# Mutating a helical minibinder against TsaE

The target is TsaE from Acidobacteriota, a protein involved in making the tRNA modification threonylcarbamoyladenosine. The site combines nonpolar side chains from helices and strands with loops bearing both charged and nonpolar residues.

Target sequence: MNAAAPNDTVPTGESVSRSPEETFEAGRRVGLRLAGGEIILLSGPLGAGKTVFVKGLAAALGLDPAEVSSPSFTLVNRHEEGRLLLYHIDLYRLDEGASSAHAVDLDELLSDERAVIVIEWAERMGRYPLPSPVWRVRIEGDGEEARRIQIMRADI

Starting binder, 68 residues in three helices: SEEEEIEKLAEQLQELFEEIRKAGGKDEEKIKEFIKLAEELRNVSDDPEAIILSFIWKIALKKLLKKQ

In silico complex, binder last:
Amino acid sequence: MNAAAPNDTVPTGESVSRSPEETFEAGRRVGLRLAGGEIILLSGPLGAGKTVFVKGLAAALGLDPAEVSSPSFTLVNRHEEGRLLLYHIDLYRLDEGASSAHAVDLDELLSDERAVIVIEWAERMGRYPLPSPVWRVRIEGDGEEARRIQIMRADI
Amino acid sequence: SEEEEIEKLAEQLQELFEEIRKAGGKDEEKIKEFIKLAEELRNVSDDPEAIILSFIWKIALKKLLKKQ
């Protein structure tokens, strides 16, 4: 039986996922170790399982994974019902221009420094400096093949 | 360009963030400057990337100040 994790609780390393259920579980393992305030950057191609990973993470926070979907119209979805506030951001649709009005209201939603920020399609932010530390999750694979999930902490 | 301006502002925010951290969160003038730059970043364009980046840096500042 494991006691509380040390100061840096998010697991790092590489694993293989052979199904959506295993990708969900990988997200759940990360979510179980969140203490609050983490910034998690997900990258990987369309269909790699980024949203499935987020659903697992959210489930570990006590959220209903069925209520967690990619924020296609709002840019940011806010989930308050779990043990930590979760901001779920998806940068995929920025080129389509559909969410600009909703993004303008983000400053009004700032409330809790212990919130967890999860960003899908974070490679779109890759050229800009971000606060440290952040966790980068890369999911590789396509079609019916297994996925390679890499989790690393970036300290600068 | 807008992308160049966003990058420049984010670099300035990163530099100020480190200065604020090193001062133990007590340099009120730099904190005010940080907030001003984050607002400038937010208003560079209607580009959601700039708005999200400003949001992330503002949350980071709040976390830094609470730890102090």

All structures and binding effects here are computed, not measured. Each design is compared with the baseline, the best design so far. Positions always refer to the binder, while residues written like Y128 belong to the target.

## E to Q at position 11, E to V at position 49

Suppose both mutations were present. Would this become a poorer binder of TsaE?

Result: No, it is predicted to be a better one. Position 11, in the first helix, keeps touching P129. Position 49, in the third, shifts from L94 to M125 and Y128. Valine plausibly suits these nonpolar neighbors better than a carboxylate, although either mutation could be responsible. Both enter the baseline.

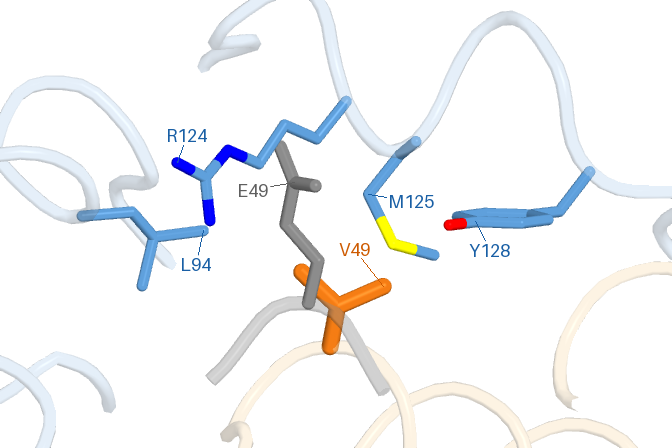
E to V at position 49 near L94, M125 and Y128, with the old side chain gray, the new one orange and target residues blue. Here and below, any dashes link polar atoms that lie close in one sampled model; some don't hold up in repeat predictions, and the text doesn't count them.

## P to K at position 48, K to R at position 66

Should this design be considered a gain-of-binding variant?

Result: No, predicted binding is neutral. Early in the third helix, lysine keeps proline's contact with L75 but exchanges L94 and S99 for G97. At the far end, arginine preserves the salt bridge to E113. The baseline stays.

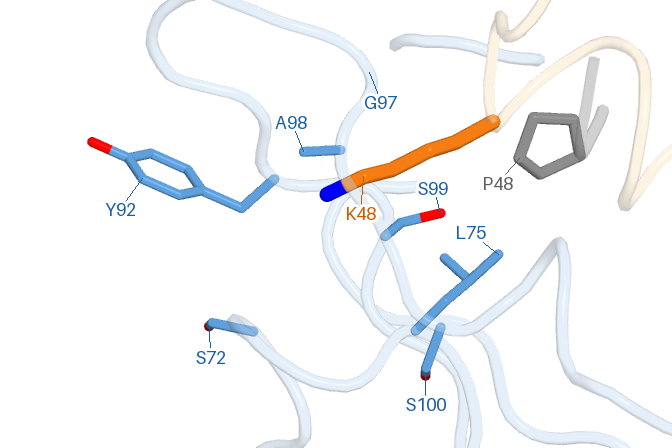
P to K at position 48, near L75, G97 and S99.

## R to K at position 42, I to F at position 51

What happens to binding when the binder carries this pair?

Result: Predicted binding stays level. Position 42, in the second helix, loses its salt bridge to D107, while phenylalanine retains L106 and adds A101. Either the effects cancel or neither matters much. Neither mutation is kept.

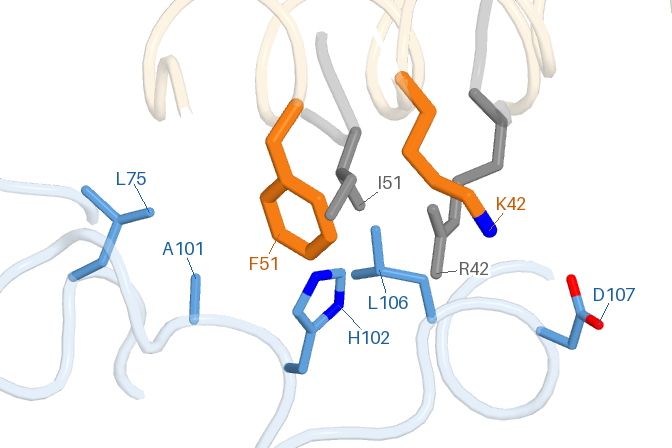
I to F at position 51 and R to K at position 42, with A101, L106 and D107.

## A to L at position 10, I to V at position 51

Would these mutations make a poorer binder?

Result: Yes, a far poorer one in the prediction. Leucine reaches Y128 as well as alanine's partner P129, and valine still meets L106, but position 48 loses L75. Extra bulk at position 10 may displace the binder, though this pair cannot establish that.

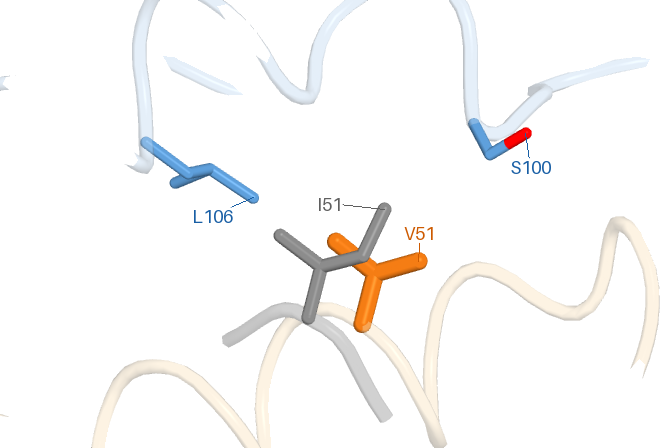
I to V at position 51, with S100 and L106.

## A to F at position 10

Is this a gain-of-binding variant?

Result: No, it is predicted to lose binding. Phenylalanine also adds Y128, yet the third helix loses contacts with L75, Y87 and L106. This lone mutation suggests that a small residue here lets the rest of the interface settle. Alanine stays.

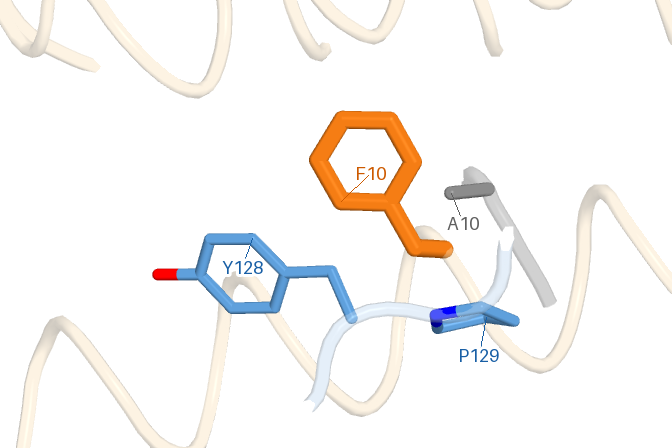
A to F at position 10, beside Y128 and P129.

## I to L at position 56, K to V at position 58

How does binding respond to these mutations?

Result: It is expected to stay level. Leucine keeps P131 and trades L130 for I39, I117 and I119. Valine meets L106, L109 and L110, where lysine has no stable partner. Losses elsewhere, including Y87 and the D107 salt bridge, may offset this nonpolar packing. The baseline is unchanged.

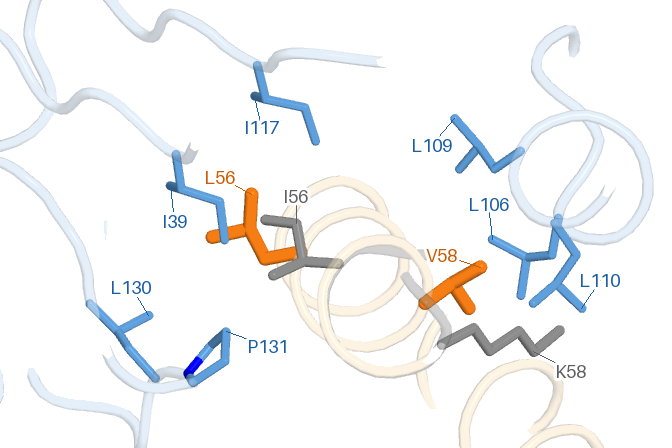
I to L at position 56 and K to V at position 58, among I39, L106, L109, L110, I117 and P131.

## R to S at position 42, W to A at position 57

Suppose the binder had both. Would it bind more poorly?

Result: Yes, far more poorly, the model predicts. Tryptophan lies against P129, L130 and P131 and hydrogen-bonds to the P129 backbone, whereas alanine only grazes P131. Serine forfeits the D107 salt bridge, but an earlier design tolerates that loss, making the missing ring the likelier cause.

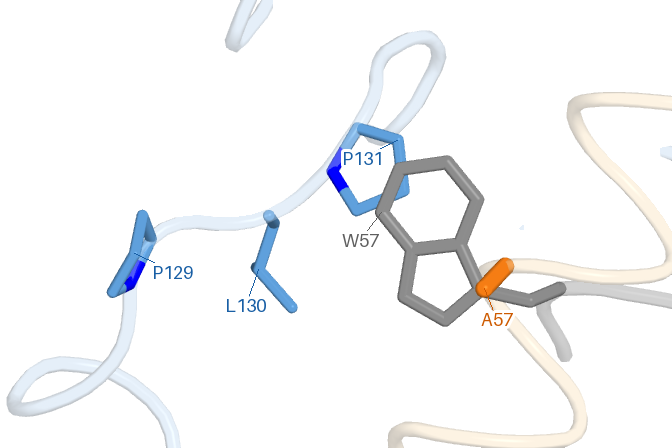
W to A at position 57, beside P129, L130 and P131.

## E to Q at position 3, P to L at position 48

Does this pair count as a gain-of-binding variant?

Result: No, it loses predicted binding. Position 3 only brushes Y128 either way. Leucine keeps L75 and L94 and swaps S99 for A103, while position 52 loses L75 and position 59 loses I117. The third helix may sit less snugly, but the cause is unresolved.

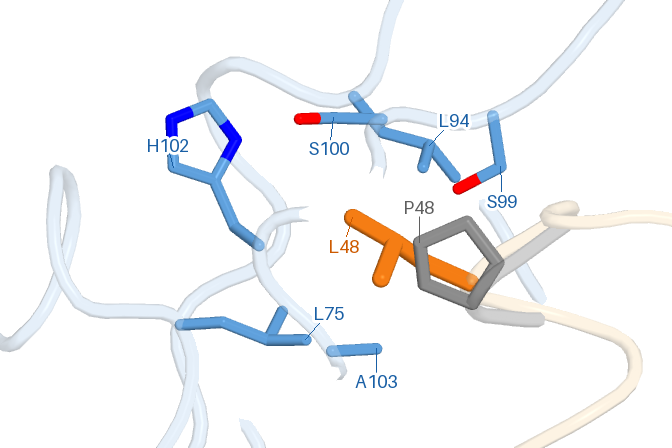
P to L at position 48, near L75, L94, S99 and A103.

## E to F at position 7, I to Y at position 59

What happens to binding with these two mutations?

Result: Predicted binding improves. Glutamate touches Y128, whereas phenylalanine spans R127, Y128 and P129. Isoleucine meets S111 and I117, whereas tyrosine contacts G37, L110, A115 and I117 and hydrogen-bonds to the backbones of G37 and A115. Rings offer broad packing surfaces, and tyrosine's hydroxyl can pair with exposed backbone. Their separate contributions are unknown, and both join the baseline.

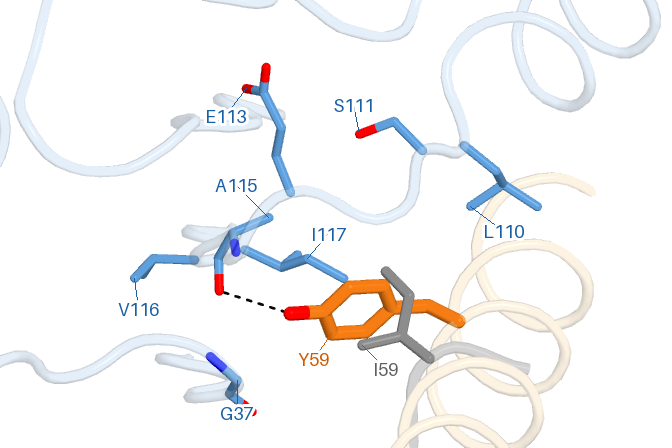
I to Y at position 59, with G37, L110, A115 and I117.

## I to M at position 6

Would methionine here make a poorer binder?

Result: No, it is predicted to be about as good as before. Both nonpolar side chains rest against Y128, which apparently accepts either shape. Isoleucine stays.

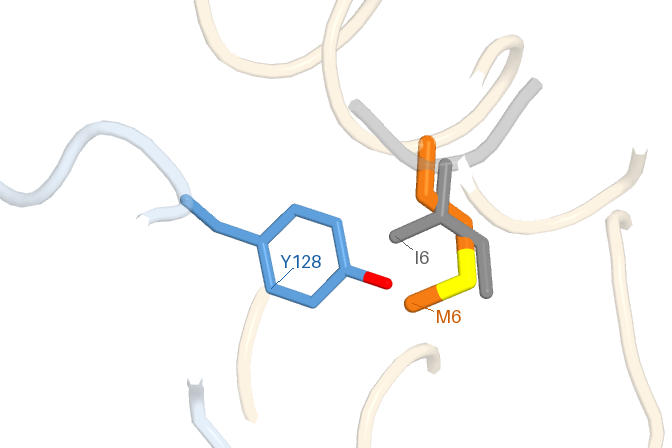
I to M at position 6, beside Y128.

## I to V at position 6, I to A at position 51

Should this be considered a gain-of-binding variant?

Result: No, computed binding is neutral. Valine still reaches Y128, and alanine keeps A103 while giving up L75. Neither position seems to need isoleucine's full bulk, but the baseline stands.

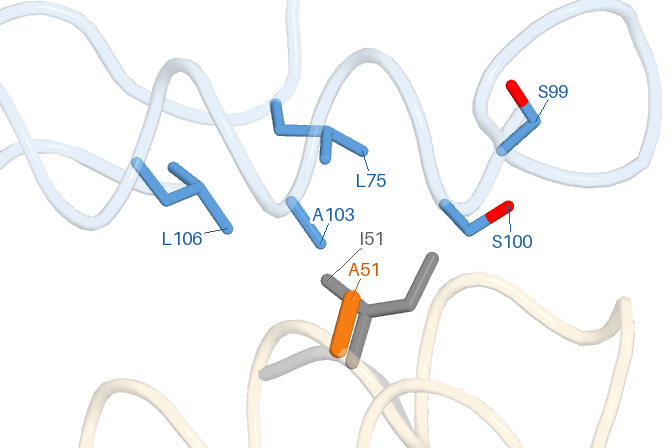
I to A at position 51, near L75 and A103.

## A to N at position 10, P to M at position 48

What becomes of binding when both are introduced?

Result: It is predicted to deteriorate. Asparagine touches Y128 and hydrogen-bonds to the P129 backbone, and methionine adds L75 to L94. However, position 7 loses R127 and P129. Crowding at position 10 is again plausible, though methionine may contribute.

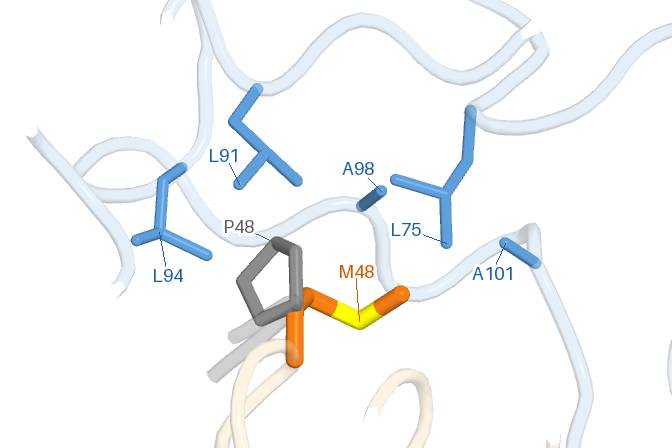
P to M at position 48, near L75 and L94.

## Q to N at position 11, I to H at position 56

Suppose these were present. Would the binder be poorer?

Result: Yes, far poorer by prediction. Position 11 only skims P129 before and after. Histidine keeps P131 and meets I39, but loses isoleucine's contacts with I119 and L130. A polar ring in this greasy patch is the likelier problem, especially since a design with leucine here holds level.

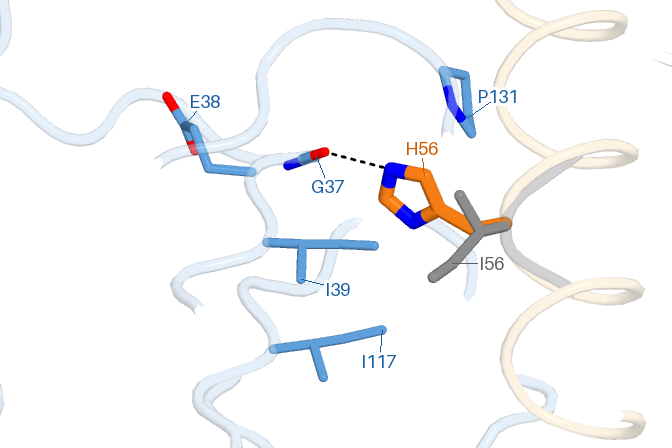
I to H at position 56, with the old binder laid onto the new pose, near I39, I117 and P131.

## K to R at position 63

Is this design a gain-of-binding variant?

Result: Yes, it is predicted to gain binding. Lysine hydrogen-bonds to the G37 backbone. Arginine instead bonds to the D112 backbone and lies along D112, E113 and R114. Its broad guanidinium group may fit this loop well enough to outweigh repulsion from R114. Arginine enters the baseline.

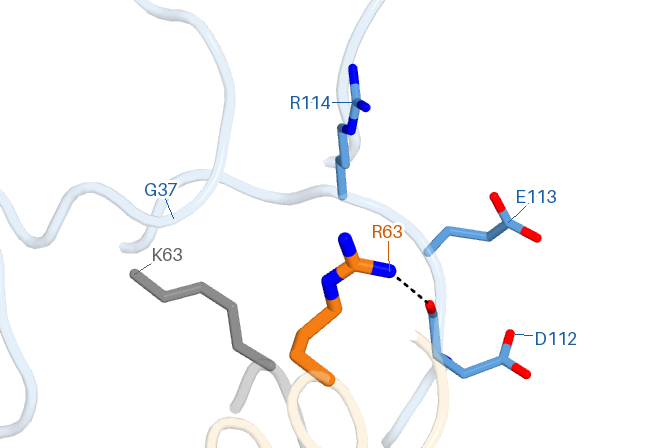
K to R at position 63, with G37, D112, E113 and R114.

## K to A at position 66

What happens to binding with alanine here?

Result: Modelled binding stays level. Salt bridges to D112 and E113 disappear, leaving simple contact with D112. Near the helix end, water may compete with these charge pairs, limiting their value. Lysine stays.

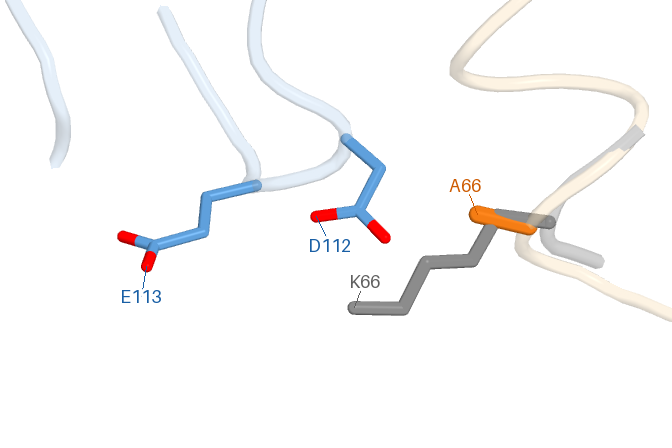
K to A at position 66, beside D112 and E113.

## A to W at position 10, R to W at position 42

Would two tryptophans make this a poorer binder?

Result: Yes, a much poorer one is predicted. Position 42 goes from grazing V104 to having no stable partner. Position 10 adds Y128, but position 6 loses it, and the third helix loses contacts with I117 and L130. This fits crowding at position 10 without isolating it.

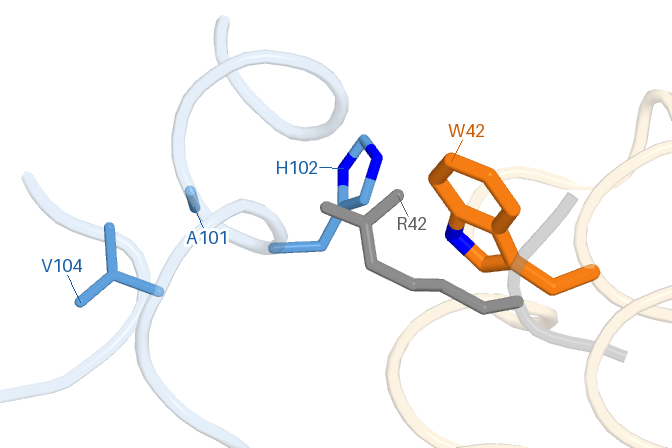
R to W at position 42, with A101, H102 and V104.

## K to R at position 62, K to A at position 66

Should this pair be considered a gain-of-binding variant?

Result: No, it is neutral in the prediction. Lysine at position 62 touches S111 and D112, whereas arginine meets L110 and forms a salt bridge to D112. Alanine again gives up its position's salt bridges. Rearranging these charges seems to matter little, and the baseline stays.

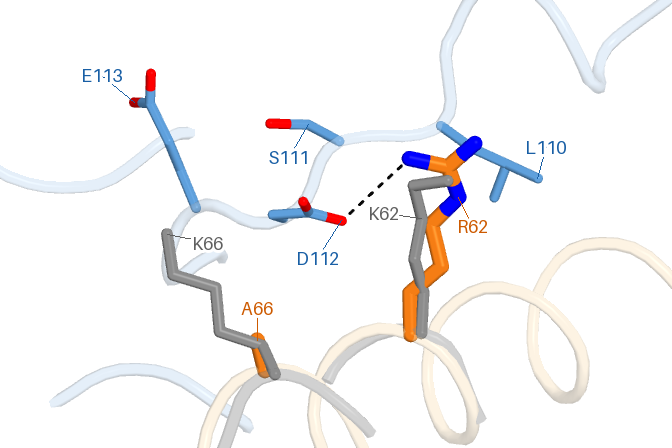
K to R at position 62 and K to A at position 66, with L110, S111, D112 and E113.

## What TsaE wants from a binder

The best design carries E to F at position 7, E to Q at position 11, E to V at position 49, I to Y at position 59 and K to R at position 63. It is predicted to bind far better than the start, with a confidently modelled interface.

Final sequence: SEEEEIFKLAQQLQELFEEIRKAGGKDEEKIKEFIKLAEELRNVSDDPVAIILSFIWKYALKRLLKKQ

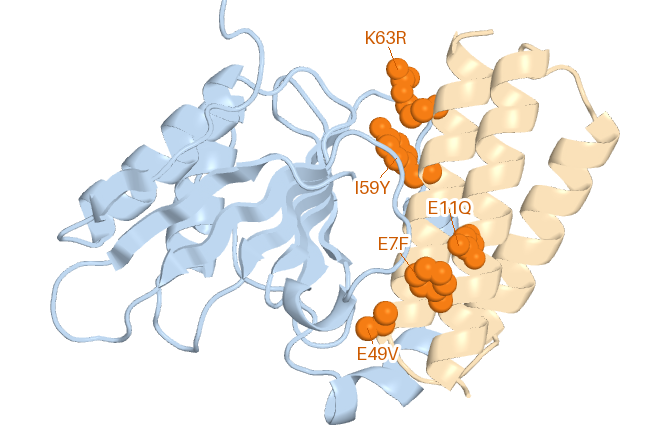
The final complex, with the target pale blue, the binder pale orange and mutated side chains as orange spheres.

The third helix carries most of the interface. The predictions favor nonpolar residues at positions 49, 52, 53, 55 and 56, facing a surface that includes L75, Y87, I117, Y128 and L130, although positions 52, 53 and 55 are never varied. They also favor tryptophan at position 57 along P129 to P131, tyrosine at position 59 for packing and backbone hydrogen bonds, and arginine at position 63 against the D112 loop. In the first helix, they favor phenylalanine at position 7 and alanine at position 10. Of the gains, only arginine's is isolated.

Positions 6, 51 and 66 appear tolerant, and no replacement design improves on proline at position 48. The predictions argue against enlarging position 10, placing histidine at position 56 or removing the ring at position 57, and give little reason to chase peripheral salt bridges.